Engineer: The target is a glyoxalase/bleomycin resistance/dioxygenase family protein from Alphaproteobacteria, possibly a single domain of it. The binder is an antibody Fv, numbered sequentially along each chain.

Target: MKRVHIHAGVADLDKAIAYYSALFGSEPVKVRSDYAKWAPEDLAINFAVSLSSSHSGISHLGIEYDTTDDVDAADQRVASLGKVSHREEAVSCCYAKSDKAWVEDPGGTAWELFHTHGESDALVSSARVETRPAESSPSGACCG

Starting design: VH: QVQLLESGAELARPGASVKLSCKASGYTSTSGGFQWVRQRPGQGLEWIGAIFPNSGYTRYSQKFKGKATLTADTSSSTASMQLSSLASEDSAVYYCARGFLTIGYWGQGTSVTVSS VL: DIQMTQSPSSLSASLGGKVTITCKANQDVFGVLAWYQHKPGKGPRLLIYYTSLLNSGISSRFSGSGSGRDYSFSISNLEPEDAATYYCLQALGAEYTFGGGTKLEIK

Predicted complex (target, then binder):
Amino acid sequence: MKRVHIHAGVADLDKAIAYYSALFGSEPVKVRSDYAKWAPEDLAINFAVSLSSSHSGISHLGIEYDTTDDVDAADQRVASLGKVSHREEAVSCCYAKSDKAWVEDPGGTAWELFHTHGESDALVSSARVETRPAESSPSGACCG
Amino acid sequence: QVQLLESGAELARPGASVKLSCKASGYTSTSGGFQWVRQRPGQGLEWIGAIFPNSGYTRYSQKFKGKATLTADTSSSTASMQLSSLASEDSAVYYCARGFLTIGYWGQGTSVTVSS
Amino acid sequence: DIQMTQSPSSLSASLGGKVTITCKANQDVFGVLAWYQHKPGKGPRLLIYYTSLLNSGISSRFSGSGSGRDYSFSISNLEPEDAATYYCLQALGAEYTFGGGTKLEIK
């Protein structure tokens, strides 16, 4: 299922878990000591929070796709408008492995276009990336 | 409908270990948590801990750290609790349950009796 | 760690009447509080979650309210099957805590 992705930094994970579980009417599908993710069946969202002492609020947006081919197609549609992107393959981040493209909207907001294909023990990225000319990943948060 | 099949009653000597199991069926989600709760004779309910099978992430009541060890097997939808270094105060009925913030599905309880 | 003080510890009431049970936390539990019914020989039964929401299949004779540290649970139009022990549970954070329980007898 294709899902809109939102990631936020939170100062209090326990309160965030309680709040977002009530908001979505569902419990998290993944819980770690510093991370939680919701993927409700009745709302096409991938909503994730990470414990952060330095940043509270939305850190990035994205779209989770069913296949890497879908990511490639979406990336190519945005590229047809003359925008550059940053590609990452087999990234281990936020306790998951994914293939991603980072694109920037006209307002400067970064969007993560990704497909998740495995679990990982790493919160922080460890994968090798291929950068398109002129730009790099626009954010330090990689959670999807 | 979610159903929980618990392992049978246990009789043990002081200092021994026992392993209780809980199998969930009725397949609405594999990502929910398993909870463990006990009730000693004449006492109220006590929360022991929880395990999230997909990640293996565990939570324990401070009282039960070192006493209880939680494991889970997602392929069989089974959670297990090992109780170690059993003492007479560990004689109780032990419940498994499914849920996280809202614990909606409960087993019937497994009796553990510790006697010399 | 969060402590729950549940009152009263036991209660006797007549058929058709109403009872109210309270739980007080030693710190804010952010409304993450549930009420359970427990009968001998059976597993606990979830009645109320998030302070005031009825679990699926639970009679509207059961209700809950509260905020912060102070929570209440009521049963109206008491029936014989309401004889049980009732527990609150706070589920905020990594360590959950039950109240001490209230044994309800129907006379």

How does it sit?

Analyst: All structures and binding outcomes here are computed, and none has been measured. VH S31, S55 and Y57 lie along the target's V29 to S33 stretch, which is mostly strand. In CDR-H3, VH F100 and L101 reach target I17 on a helix, and VH F100, L101 and T102 hydrogen-bond to target E27 in a loop. VL F30, Y50 and L92 cover helical target residues D14, K15 and A22.

Engineer: Is the VH Y57->S + VH F100->L variant a stronger binder?

Analyst: No, it's predicted to be far weaker. VH Y57 rests against target V31, R32 and S33, and VH F100 against target I17, E27, P28 and V31. With both rings gone, the variant finds no reliable placement. Lost aromatic surface is a plausible cause, but neither replacement can be blamed alone.

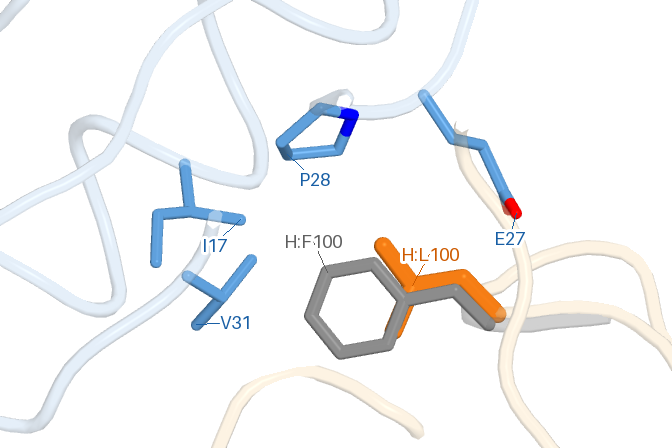
VH F100->L, overlaid on the earlier pose near target I17, E27, P28 and V31, with the old side chain gray, the new one orange and target residues blue. Only one of the repeated predictions is pictured each time, with dashes for its possible hydrogen bonds; the text goes by what most predictions agree on, which may be fewer bonds.

Engineer: Rate VH F52->D as a modification to binding.

Analyst: Harmful, the prediction says. This CDR-H2 phenylalanine has no consistent target contact, while aspartate hydrogen-bonds to the backbone of target V31. The contacts don't explain the decline, and the starting design remains the baseline.

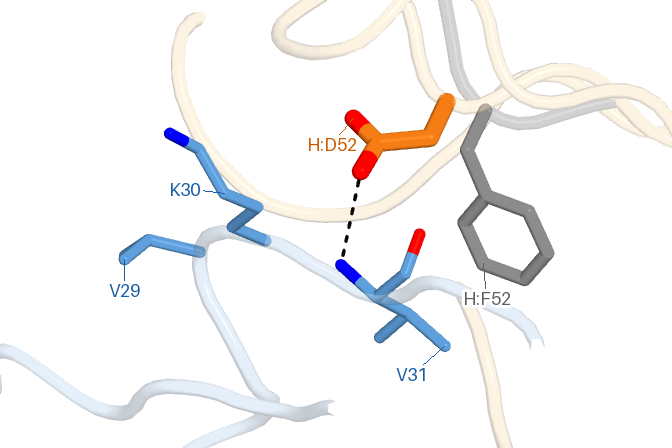
VH F52->D beside target V29, K30 and V31.

Engineer: If we introduce VH F100->W, should we expect the binder to improve?

Analyst: Yes, improvement is expected. Tryptophan keeps the backbone hydrogen bond to target E27 and the contact with V31, though it gives up I17 and P28. Elsewhere, VH F52 meets target K30, VH S55 bonds to the target V31 backbone, and VH R59 forms a salt bridge with target D14. The larger ring may seat CDR-H2 more favorably. This becomes the baseline.

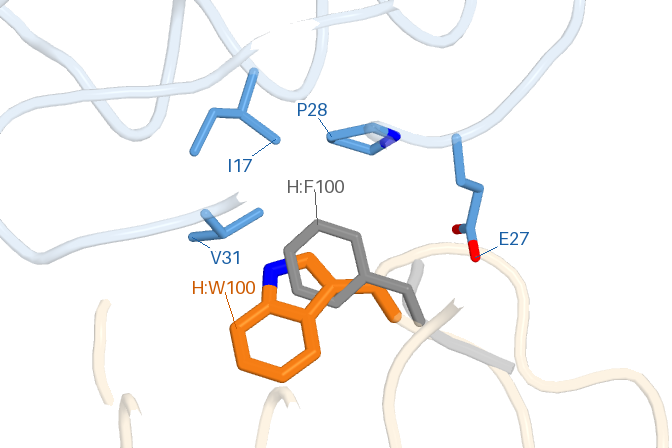
VH F100->W among target I17, E27, P28 and V31.

Engineer: Does VH N54->H + VH Y57->T make a stronger binder?

Analyst: No, a much weaker one in the prediction. In the baseline, VH N54 hydrogen-bonds to the backbone of target V29, and VH Y57 covers target V31 to S33. The variant has no dependable pose. Histidine may not reproduce the amide's geometry, and threonine lacks tyrosine's reach, but their effects can't be separated.

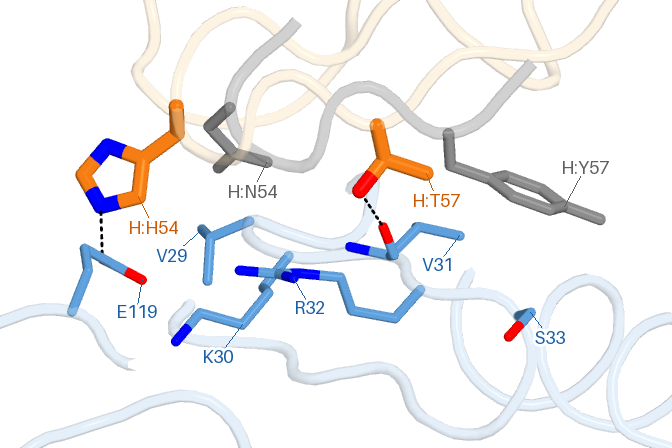
VH N54->H + VH Y57->T near target V29 to S33 and E119.

Engineer: How would you rate VH L101->V + VL F30->I?

Analyst: Beneficial, as modelled. VH V101 keeps leucine's contacts with target I17 and A18 and its backbone bond to E27. VL I30 leans on target K15, as phenylalanine does. VH F52 gains target P28, and VL Y50 gains hydrogen bonds to the backbone of target A18 and A22, while VH T102 keeps only its backbone bond to target E27. Smaller hydrophobic side chains may let the helix settle closer, though the credit belongs to the pair. Both join VH W100 in the baseline.

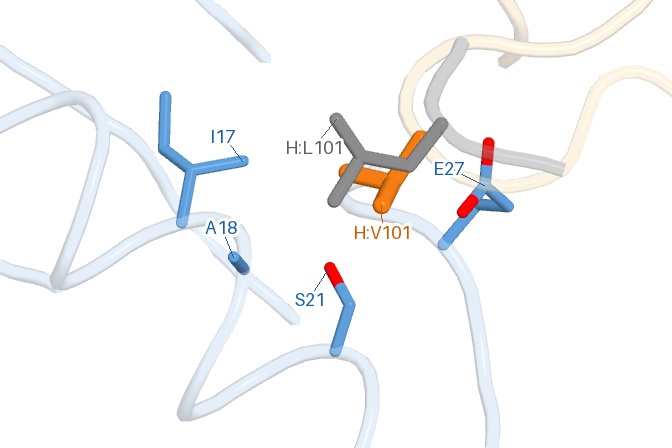
VH L101->V near target I17, A18, S21 and E27.

Engineer: Should we expect an improvement from VH F52->D + VH I103->L?

Analyst: No, expect a decline. VH F52 now spans target P28 to V31, and aspartate trades that for a bond to the V31 backbone. VH 103 makes no lasting target contact as either residue. VH G32 gains a backbone bond with target P28, but VH V101 loses target A18 and VH T102 loses its bond to target E27. A less well seated CDR-H3 may be the cost.

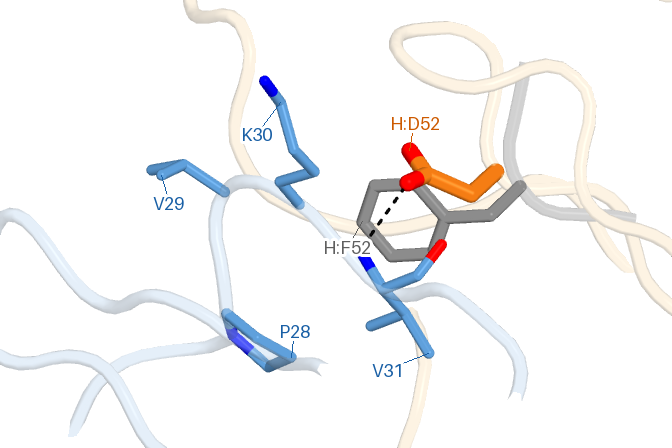
VH F52->D beside target P28, V29, K30 and V31.

Engineer: Is the VH F52->G variant a stronger binder?

Analyst: No, its computed binding is far weaker. The ring's contacts with target P28 to V31 disappear, glycine only grazes target E27, and the binder adopts another pose. Glycine offers no side chain for either packing or hydrogen bonding, and it may also loosen the loop.

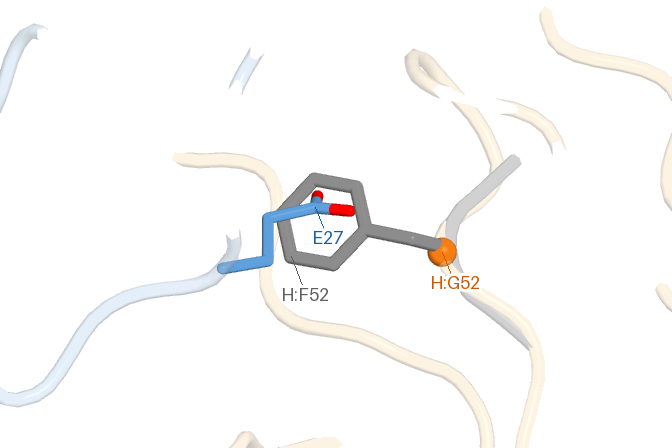
VH F52->G near target E27, with the old binder overlaid on the new pose.

Engineer: Rate VH F52->D alone on the current baseline.

Analyst: Neutral, going by the prediction. Aspartate again swaps the ring's packing for a bond to the target V31 backbone. VH S31 gains target E27, VH W100 gains target P28, and VH G32 bonds to the P28 backbone, which may compensate. This suggests VH I103->L contributes to the earlier pair's decline. Since aspartate hurts the starting design, its effect seems to depend on its surroundings. The baseline keeps phenylalanine.

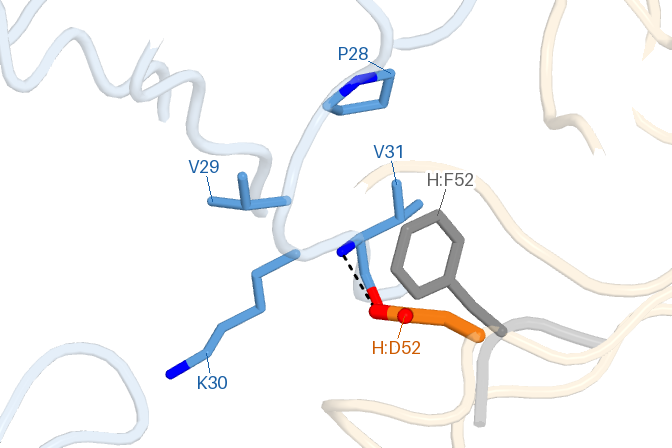
VH F52->D near target P28 to V31.

Engineer: If we introduce VH G32->Y + VL G93->S, should the binder improve?

Analyst: No, expect no meaningful change. In CDR-H1, tyrosine reaches target E27, where glycine has no regular contact, but VH V101 loses target A18. VL 93 only brushes target D14 either way. The gain and loss may cancel.

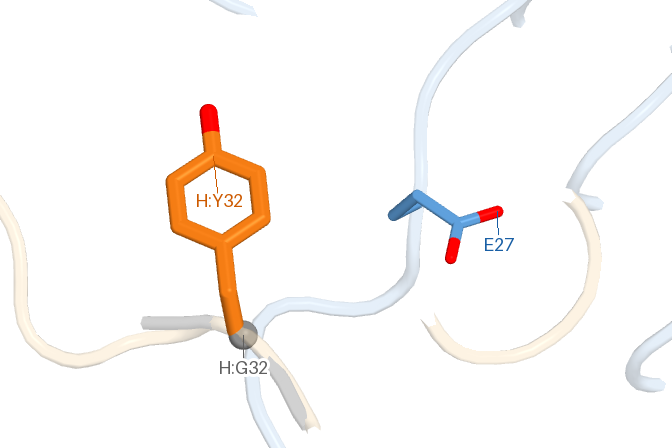
VH G32->Y beside target E27.

Engineer: Is VL G93->S by itself a stronger binder?

Analyst: No, it's predicted to bind about as well. Like glycine, serine in this CDR-L3 position just skims target D14, and its hydroxyl gains no hydrogen bond to the target.

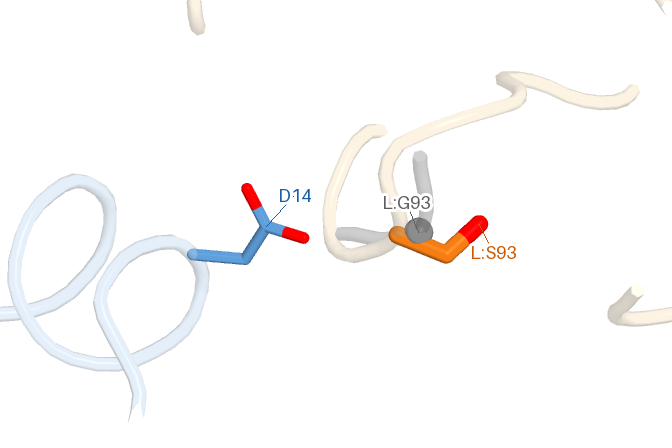
VL G93->S beside target D14.

Engineer: How does VH W100->L rate?

Analyst: Harmful, by the computed estimate. Leucine keeps the backbone bond to target E27 but touches P28 in place of V31. VH F52 also loses target P28, and VH V101 loses target A18. With tryptophan ahead of both phenylalanine and leucine, a large ring here probably helps position its neighbors.

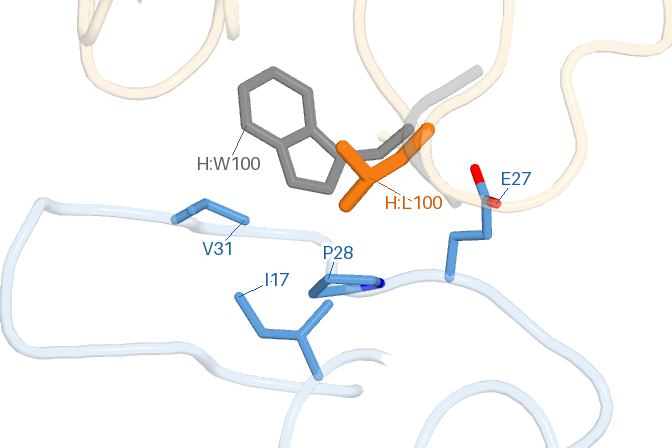
VH W100->L among target I17, E27, P28 and V31.

Engineer: Should we expect VL V29->I to improve the binder?

Analyst: No, expect essentially the same binding. Neither side chain at this CDR-L1 position stays in contact with the target, so the extra carbon likely has nothing to add.

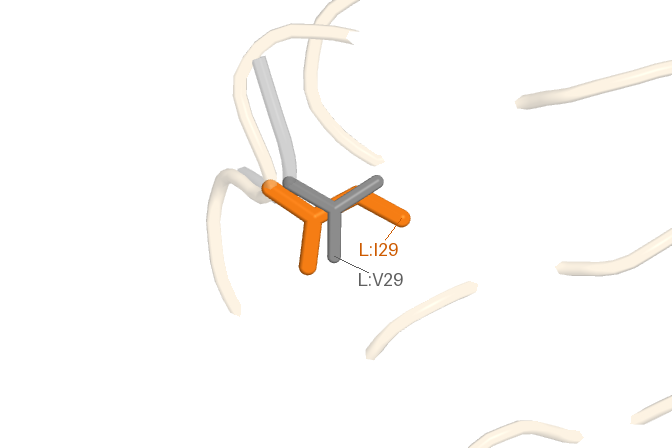
VL V29->I, with no target residue close enough to be drawn.

Engineer: Does VH G32->Y alone give a stronger binder?

Analyst: No, modelled binding is about level. Glycine holds no contact, and this time tyrosine makes only a glancing one with target P28. There appears to be room for a ring but little for it to grip.

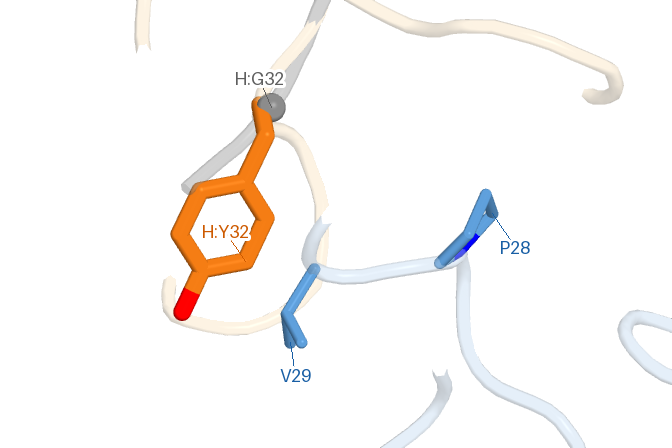
VH G32->Y near target P28 and V29.

Engineer: Rate VH S31->T + VL I30->M.

Analyst: Most likely neutral, on the prediction. VH T31 sits against target V29 as serine does, and VL M30 against target K15 as isoleucine does. Both are conservative replacements that preserve the contacts, and the baseline stands.

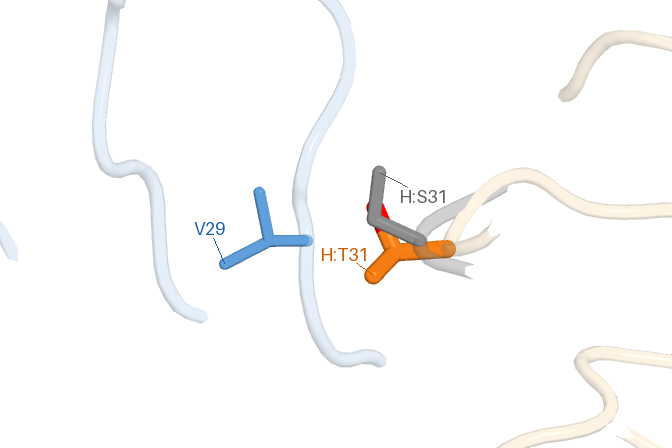
VH S31->T beside target V29.

Engineer: Which design comes out best overall?

Analyst: The one carrying VH F100->W + VH L101->V + VL F30->I. It is predicted to bind far better than the start, with moderate confidence in its interface.

Final design: VH: QVQLLESGAELARPGASVKLSCKASGYTSTSGGFQWVRQRPGQGLEWIGAIFPNSGYTRYSQKFKGKATLTADTSSSTASMQLSSLASEDSAVYYCARGWVTIGYWGQGTSVTVSS VL: DIQMTQSPSSLSASLGGKVTITCKANQDVIGVLAWYQHKPGKGPRLLIYYTSLLNSGISSRFSGSGSGRDYSFSISNLEPEDAATYYCLQALGAEYTFGGGTKLEIK

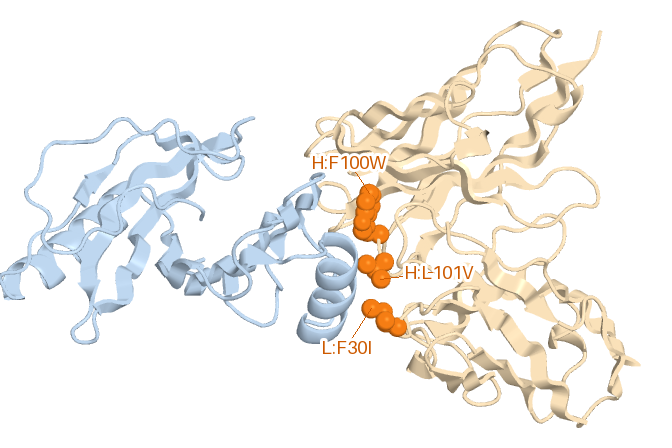
The whole final complex, with the target pale blue, the binder pale orange and side chains that differ from the start as orange spheres.

Engineer: What does this target want from a binder?

Analyst: The predictions favor a large aromatic at VH 100 against target V31, with the backbone of VH 100 to 102 bonding to target E27. Along the target strand, they favor keeping VH Y57 for packing, polar VH N54 and S55 for backbone bonds, and VH F52, although aspartate can match it in the final setting.

On the target helix, they favor the pairing of compact hydrophobics, VH V101 at I17 and A18 and VL I30 at K15. VL Y50 bonds to the helix backbone, and VH R59 supplies a positive charge for target D14.

They disfavor glycine at VH 52, leucine at VH 100, and both paired replacements that shrink VH Y57. The replacements tried at VH 31, VH 32, VL 29 and VL 93 offer no predicted gain.